# Side-chain changes in a nanobody modelled against ribosomal protein uL18

Target, bacterial large ribosomal subunit protein uL18 (possibly a single domain of it): MSTRLIKKNRSKKKLDYDQHVVVVYRSNKNIVAQLIEPKTKKTLATANSYQEKGTKIERSTKVGLKMADIIKKKKITKVLFDRNGYLYHGRVKALAESIRENNVNI

Starting binder, a nanobody (VHH) of 118 residues: QVQLVESGGGLVRPGGSLRLSCAASGSPVSRLSMGWYRQAPGKQRELVARIYLAGVPYYADSVKGRFTISRDNAKNAVYLQMNSLKPEDTAVYYCNALSLSGGLREYWGQGTQVTVSS

Co-folded model of the target and the binder:
Amino acid sequence: MSTRLIKKNRSKKKLDYDQHVVVVYRSNKNIVAQLIEPKTKKTLATANSYQEKGTKIERSTKVGLKMADIIKKKKITKVLFDRNGYLYHGRVKALAESIRENNVNI
Amino acid sequence: QVQLVESGGGLVRPGGSLRLSCAASGSPVSRLSMGWYRQAPGKQRELVARIYLAGVPYYADSVKGRFTISRDNAKNAVYLQMNSLKPEDTAVYYCNALSLSGGLREYWGQGTQVTVSS
């Protein structure tokens, strides 16, 4: 790979990897948010709805709150939100809005 | 423009109760994430309680079980019921609203004094 292509690929990797990512996984009964480290793409933390009470929307909001708390405790100031191919409505929207409502920039 | 007006503060003895009200104008409260912050003399402003857009309440650990936040869409207001008050709850209490429309916008009321003293 040429030096120019290596620099271009690093520039793209920096754009892709300079931001932490919250990725969402949704099943019929549950929703999960994972915080992904930019360089290694390893999971730093997970928040899920398994033991949360309430409606699916309320439980999704609680997952977002838990994730926002983790992000703030790790002193991460900006995060990309990856809706993982789901439409931005319902449970996915509630989770993302909860993160934003807790002053995490997504 | 969202405008917030707090009321219901005052002087109360330890163990007493107060109910704070925050009347909102310029947006339905159903479209706002609303909460209460407090600031004691010489301390930084801290979040006490928030009711999220989805209607889910949040409470700081110091007030869990004693304070209840609620939203009344018909009156376009948010309330903070404060029970079992302690001297450490003494502060100016501020209503806060977040609008997510087009980006995060934050609004504050003028504050209402709560004093818990023997």
């Amino acid at each position: 790979m040429s030096t120019r292509l290596i620099k271009k690929n690093r520039s793209k990797k920096k754009l892709d990897y300079d931001q932490h990512v919250v990725v969402v996984y949704r099943s019929n009964k549950n929703i999960v948010a994972q915080l992904i480290e930019p360089k290694t793409k390893k999971t730093l933390a997970t928040a899920n709805s398994y033991q949360e009470k309430g409606t699916k929307i309320e439980r999704s909001t609680k997952v977002g709150l838990k994730m926002a708390d983790i992000i703030k405790k790790k002193k991460i100031t900006k995060v990309l939100f990856d809706r993982n191919g789901y439409l931005y409505h319902g449970r996915v929207k509630a989770l993302a809005e909860s993160i934003r409502e807790n002053n995490v920039n997504i | 423009q969202v405008q917030l007006v707090e009321s219901g503060g005052g002087l109360v003895r330890p163990g007493g109760s107060l109910r704070l009200s925050c009347a909102a104008s310029g947006s339905p409260v159903s479209r706002l994430s609303m909460g209460w912050y407090r600031q004691a003399p010489g301390k930084q402003r801290e979040l006490v309680a928030r009711i999220y857009l989805a209607g889910v309440p949040y409470y700081a650990d110091s007030v869990k079980g004693r304070f209840t936040i609620s939203r009344d869409n018909a009156k376009n207001a948010v309330y903070l019921q404060m029970n079992s008050l302690k001297p450490e709850d003494t502060a100016v209490y501020y209503c806060n609203a977040l609008s997510l429309s087009g980006g995060l916008r934050e609004y504050w009321g003028q504050g209402t004094q709560v004093t818990v003293s023997s």

Residues were numbered sequentially along each chain, without an antibody numbering scheme. All structures and binding outcomes were computed, and none was measured by experiment.

The site was a mainly helical surface of the target, with Glu58, Thr61, Lys62 and Leu65 in one stretch and Glu97, Arg100, Glu101 and Asn102 in another. The binder's CDR2 loop spanned both stretches, while CDR1 and CDR3 met the second. Each design made one change to the template, meaning the best binder up to that point, and was compared with it.

Design 1. Histidine was put in place of the binder's Leu53, a CDR2 residue that packed against the target's Glu101 and hydrogen-bonded to it through the backbone. Predicted binding was much weaker, and the template was kept. No reliable pose emerged, so new contacts could not be assigned. A flat, polar ring may have fitted poorly where leucine had lain against the glutamate.

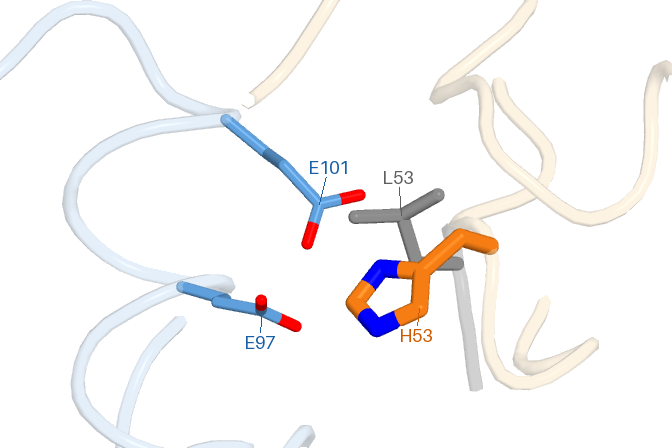
Histidine (orange) in place of Leu53 (gray), laid onto the template's pose, with the target's Glu97 and Glu101 (blue). Only one of the repeated predictions is pictured each time, with dashes for its possible hydrogen bonds; the text goes by what most predictions agree on, which may be fewer bonds.

Design 2. Phenylalanine replaced the same Leu53, beside the target's Glu101. This design was predicted to bind far more weakly and was set aside. Its position on the target was uncertain. Since phenylalanine is nonpolar like leucine, the trouble with both rings more likely lay in shape than in polarity.

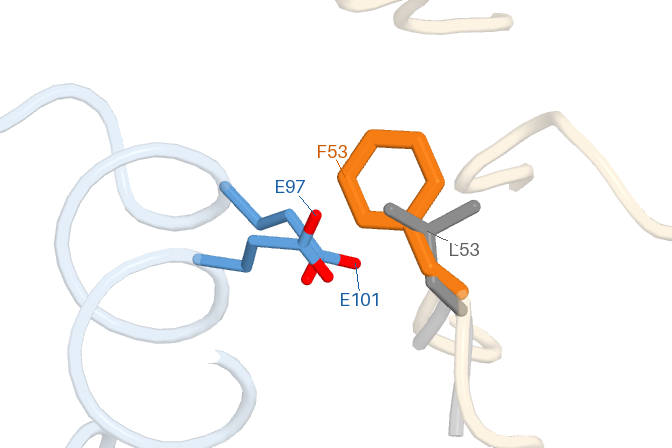
Phenylalanine in place of Leu53, laid onto the template's pose, with the target's Glu97 and Glu101.

Design 3. In CDR3, lysine took the place of Leu98, which had packed against the target's Glu101. Predicted affinity was higher, and this design became the template. Lys98 kept that packing and added hydrogen bonds to the backbone of Glu101 and to the target's Asn103. The binder's Leu104 also came to rest against Asn103. Lysine probably suited the spot because its hydrocarbon stem could pack as leucine had, while its amino group reached polar partners at the end of the helix.

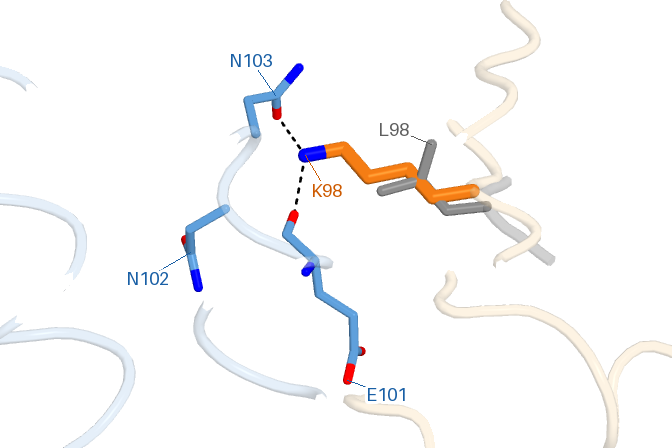
Lysine in place of Leu98, with the target's Glu101, Asn102 and Asn103.

Design 4. Tyrosine was substituted for Val56 of CDR2, which in the new template touched the target's Ile57, Glu58 and Thr61. The design was predicted to bind more tightly, so the change was carried forward alongside Lys98. Tyr56 gave up Ile57 but lay across Glu58, Thr61, Lys62 and Leu65. The binder's Tyr52 gained contact with Leu65, while losing its packing against the target's Ser98 and Asn102 and its hydrogen bond to the latter. Broader coverage of the helix by the ring presumably outweighed those losses.

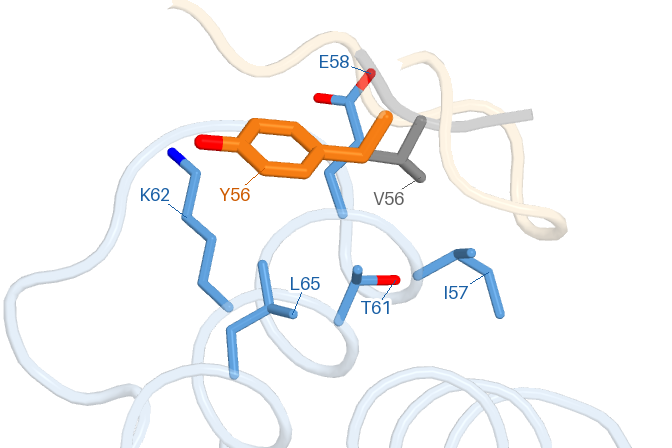
Tyrosine in place of Val56, with the target's Ile57, Glu58, Thr61, Lys62 and Leu65.

Design 5. Lysine replaced Ser33 in CDR1, where the serine had packed against the target's Glu101 and formed a hydrogen bond with it. Predicted affinity fell sharply, and Ser33 was retained. The model gave no dependable arrangement of the complex. Although lysine complements glutamate in charge, it was probably too long for a position already within a serine's reach of the target.

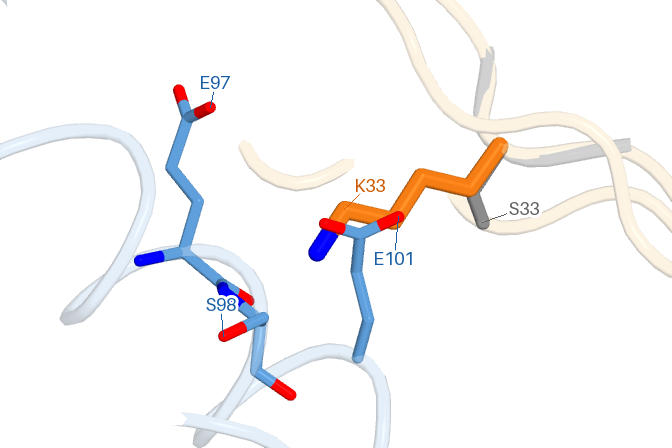
Lysine in place of Ser33, laid onto the template's pose, with the target's Glu97, Ser98 and Glu101.

Design 6. Arginine was placed at Ala54, a CDR2 residue that only grazed the target's Ile57, Thr61 and Ala94. Much weaker binding was predicted, and the template stood. The binder could not be placed with confidence. Alanine's light contacts may have marked a narrow space between the helices, too confined for a long, charged side chain.

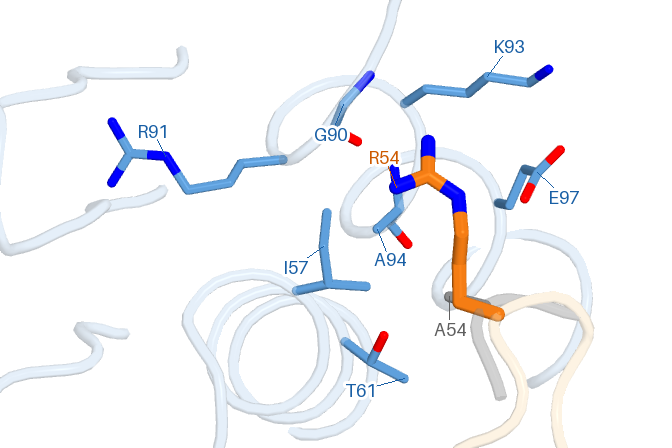
Arginine in place of Ala54, laid onto the template's pose, with the target's Ile57, Thr61, Gly90, Arg91, Lys93, Ala94 and Glu97.

Design 7. Isoleucine was tried in place of the same Ala54, at the edge of contact with the target's Ile57, Thr61 and Ala94. Predicted affinity was far lower, and the change was dropped. The pose was again unresolved. Isoleucine is uncharged and would ordinarily suit such neighbours, so added bulk was the simplest explanation covering both replacements.

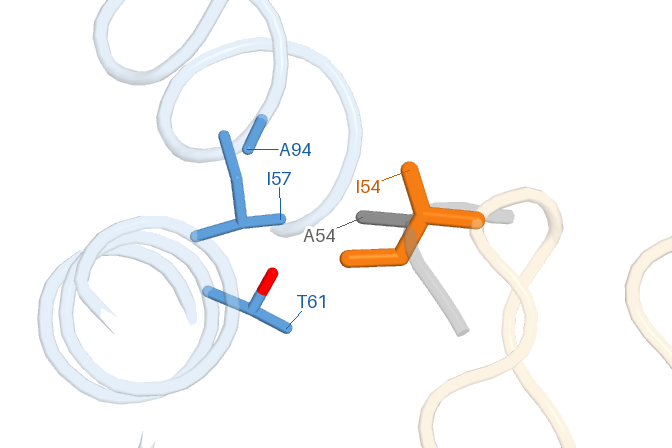
Isoleucine in place of Ala54, with the target's Ile57, Thr61 and Ala94.

Design 8. Tryptophan took the place of Leu100 in CDR3. The leucine had packed against the target's Glu97 and Arg100, with a backbone hydrogen bond to Arg100. The design was predicted to bind much more weakly and was not kept. No trustworthy pose was obtained. Tryptophan can stack on arginine, but here its large, rigid ring may have disturbed the close approach of the loop.

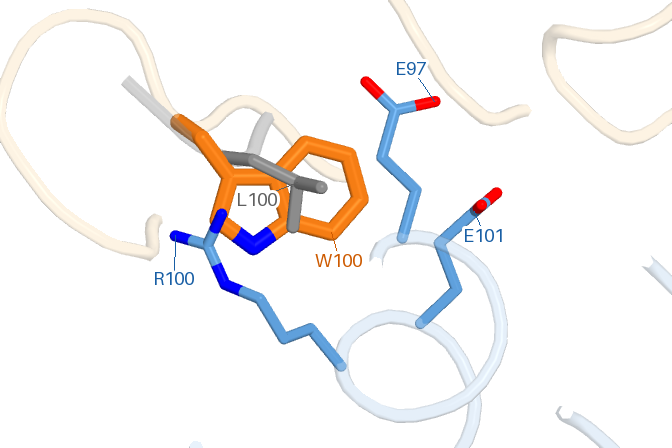
Tryptophan in place of Leu100, laid onto the template's pose, with the target's Glu97, Arg100 and Glu101.

Design 9. Tryptophan replaced Tyr52 of CDR2, which bridged the target's two helices by touching Thr61, Leu65 and Glu101. Predicted binding weakened greatly, leaving the template unchanged. The complex had no well-defined pose. The change preserved aromatic character but widened the ring and removed the hydroxyl, and either difference could have spoiled the fit.

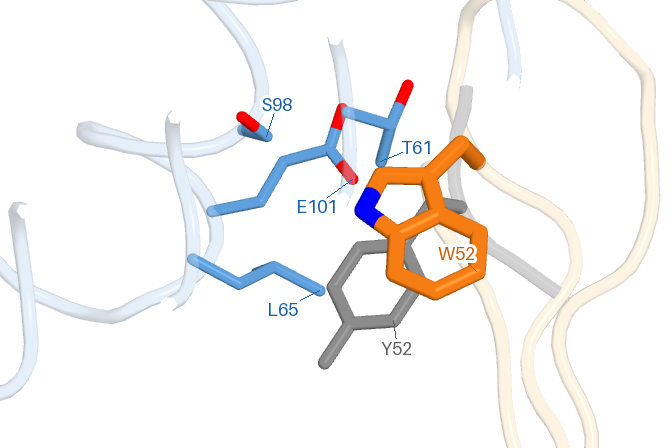
Tryptophan in place of Tyr52, with the target's Thr61, Leu65, Ser98 and Glu101.

Design 10. Aspartate was put in place of Ser33, the CDR1 hydrogen-bond partner of the target's Glu101. Predicted affinity was much lower, so serine stayed. No contacts could be read reliably. A carboxylate would be expected to repel the glutamate and would not normally donate a hydrogen bond to it. Together with design 5, this suggested a need for a small, neutral donor.

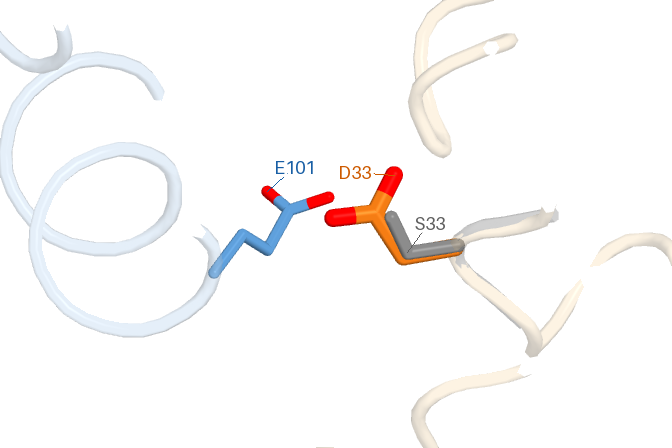
Aspartate in place of Ser33, laid onto the template's pose, with the target's Glu101.

Design 11. Tyrosine was substituted for Leu100, which lay against the target's Glu97 and Arg100 and bonded to Arg100 through its backbone. Far weaker binding was predicted, and the design was discarded. As with tryptophan, the placement of the binder was unreliable. The smaller ring and its hydroxyl brought no rescue, suggesting that leucine's compact shape mattered here.

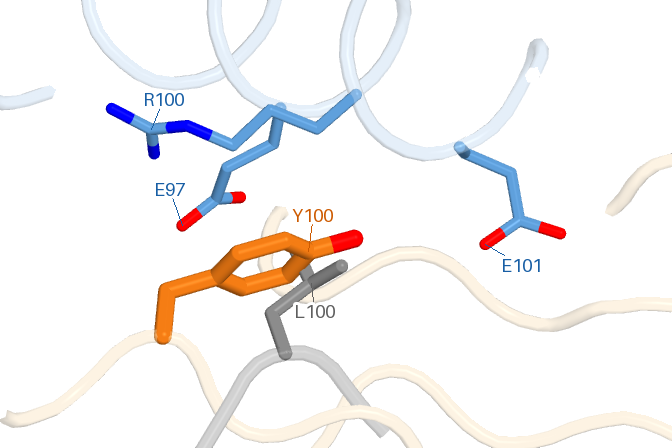
Tyrosine in place of Leu100, with the target's Glu97, Arg100 and Glu101.

Design 12. Glutamine replaced the binder's Leu104, the CDR3 residue that had rested on the target's Asn103 since design 3. The design was predicted to bind far more weakly, and leucine was retained. Gln104 left Asn103, instead packing against the target's Arg100 and hydrogen-bonding to its backbone. The new bond apparently did not repay the loss of nonpolar packing, perhaps because an amide must give up bonds to water to form it.

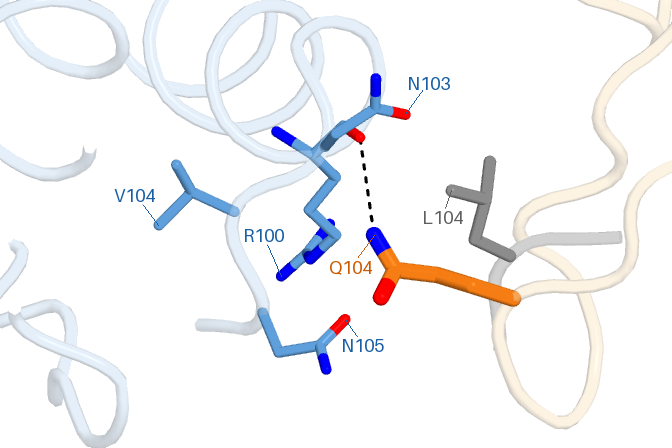
Glutamine in place of the binder's Leu104, with the target's Arg100, Asn103, Val104 and Asn105.

Design 13. Tyrosine took the place of Leu53, which by then packed against the target's Glu97 as well as Glu101 and still made its backbone hydrogen bond to Glu101. Predicted affinity dropped steeply, and the template was kept. The modelling did not settle on a credible pose. Histidine, phenylalanine and tyrosine had all behaved alike despite differing in polarity, which pointed to a poor fit for rings at this position.

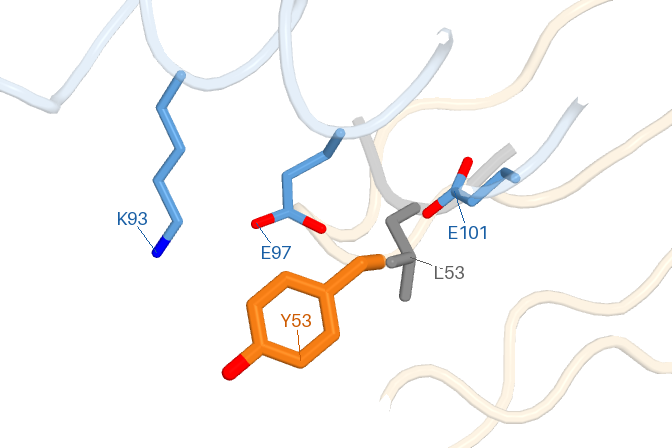
Tyrosine in place of Leu53, with the target's Lys93, Glu97 and Glu101.

Design 14. Alanine was put in place of the binder's Pro57, a CDR2 residue with no consistent target contact. Predicted binding was stronger, and this design, which also carried Tyr56 and Lys98, became the template. Ala57 had no consistent contact either, so the contacts did not explain the gain. Removing proline's backbone constraint may have helped the neighbouring Tyr56 settle, although this was conjecture.

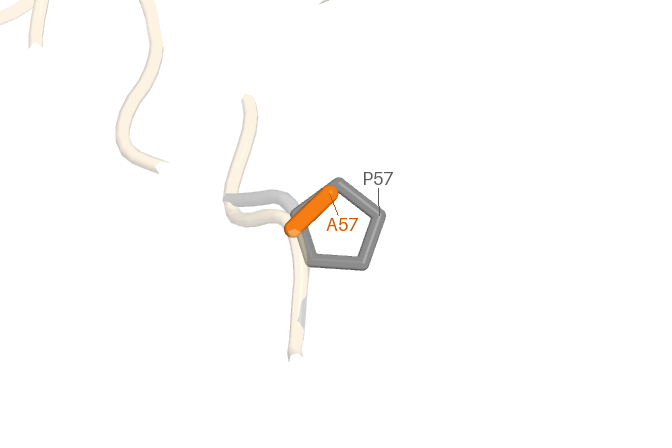
Alanine in place of the binder's Pro57, with no target residue close enough to be drawn.

Design 15. Aspartate replaced Tyr56, whose ring covered the target's Glu58, Thr61, Lys62 and Leu65. Predicted affinity was far lower, and the change was not adopted. The pose could not be established. Aspartate might have paired with Lys62, but it offered little packing surface and probably brought a negative charge near Glu58.

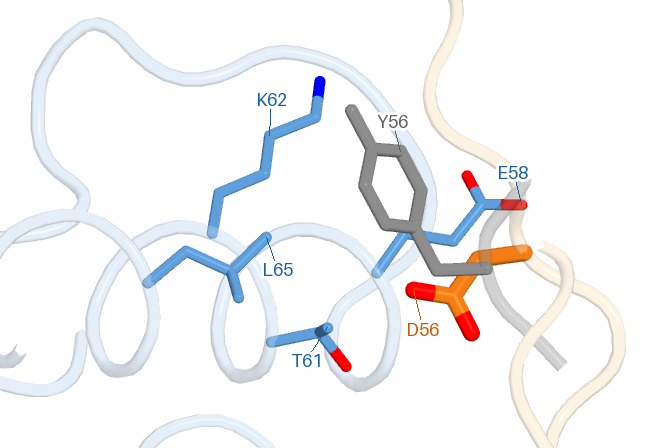
Aspartate in place of Tyr56, laid onto the template's pose, with the target's Glu58, Thr61, Lys62 and Leu65.

Design 16. Isoleucine was tried in place of Tyr56, on the same patch of the target from Glu58 to Leu65. The design was predicted to bind much more weakly, so tyrosine remained. Ile56 touched Glu58, Thr61 and Lys62 but missed Leu65. The binder's Tyr52 lost contact with Thr61 and its Leu53 with Glu97, while its Ala54 shifted from the target's Ala94 to Thr61. Like valine, isoleucine seemed too short to span the patch, and the packing of the surrounding loop appeared to suffer.

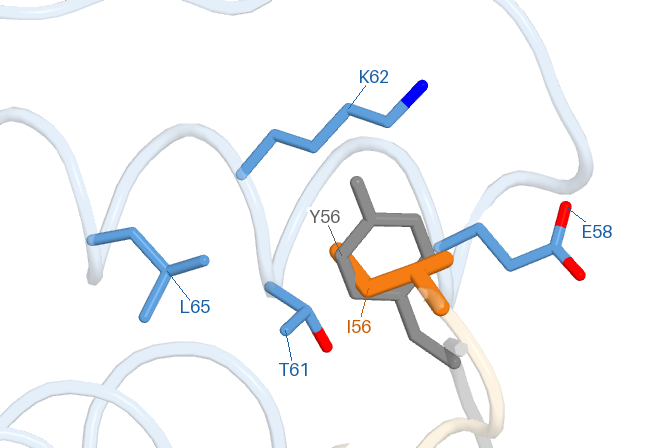
Isoleucine in place of Tyr56, with the target's Glu58, Thr61, Lys62 and Leu65.

Design 17. Tyrosine was substituted for Lys98, which packed against the target's Glu101 and hydrogen-bonded to its backbone and to Asn103. Predicted binding was much weaker, and Lys98 was kept. No convincing pose was found. Tyrosine lacks lysine's charge and flexibility, and its hydroxyl probably could not reach both polar partners.

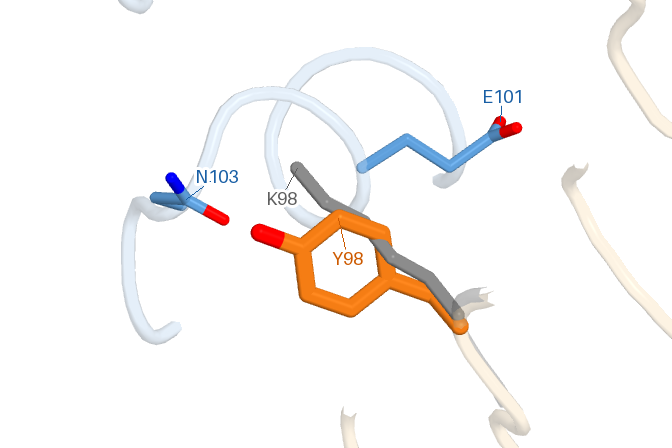
Tyrosine in place of Lys98, laid onto the template's pose, with the target's Glu101 and Asn103.

Design 18. Methionine replaced Leu100, which in this template packed against the target's Glu97, Arg100 and Glu101 and made a backbone hydrogen bond to Arg100. Predicted affinity was much lower, and the template was left as it was. Met100 still touched Arg100 and Glu101, but the Glu97 contact and the hydrogen bond were gone, and the binder's Leu104 no longer met the target's Asn103. With the two aromatic replacements, this suggested that leucine's branched shape helped seat CDR3 in a way that hydrophobicity alone could not.

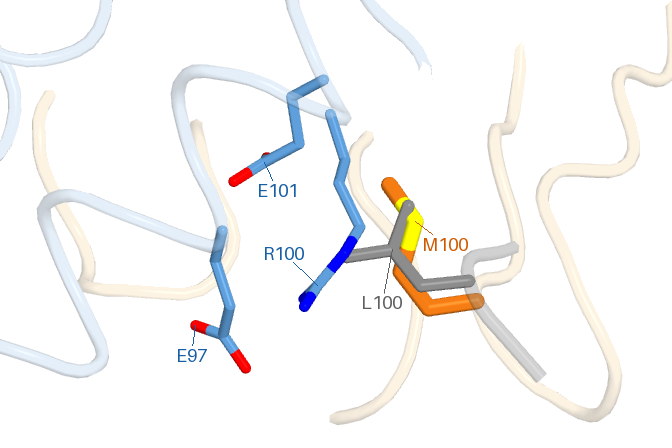
Methionine in place of Leu100, with the target's Glu97, Arg100 and Glu101.

The best binder overall was design 14, with tyrosine in place of Val56, alanine in place of Pro57 and lysine in place of Leu98. It was predicted to bind far more tightly than the starting nanobody, and its interface was modelled with confidence.

Final sequence: QVQLVESGGGLVRPGGSLRLSCAASGSPVSRLSMGWYRQAPGKQRELVARIYLAGYAYYADSVKGRFTISRDNAKNAVYLQMNSLKPEDTAVYYCNAKSLSGGLREYWGQGTQVTVSS

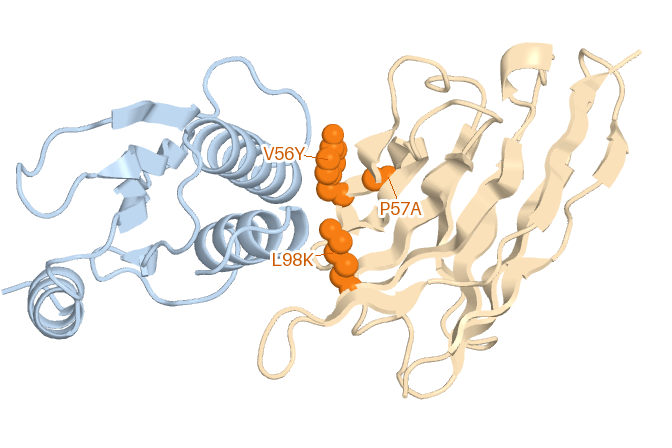
The whole final complex, with the target in pale blue, the binder in pale orange and the side chains that differ from the start as orange spheres.

The predictions favored a binder gathered around the target's Glu101, which was contacted by Ser33, Tyr52, Leu53, Lys98 and Leu100. They supported a small, neutral hydrogen-bond donor at binder position 33 and a flexible, positively charged donor at 98, able to reach the target's Glu101 backbone and Asn103. Leucine was preferred at 53 and 100, against the target's Glu97 to Glu101 stretch, and at 104, against its Asn103. On the other helix, they favored tyrosine at binder positions 52 and 56, both reaching the target's Thr61 and Leu65. Alanine was preferred at 54, facing the target's Ala94, and over proline at 57, away from direct contact.

The predictions argued against either charge at binder position 33, added bulk at 52 or 54, rings at 53, 98 or 100, shorter side chains at 56, methionine at 100 and glutamine at 104. Although the site was rich in charged residues, a close match of shape generally appeared to matter more than simply adding charge or nonpolar surface.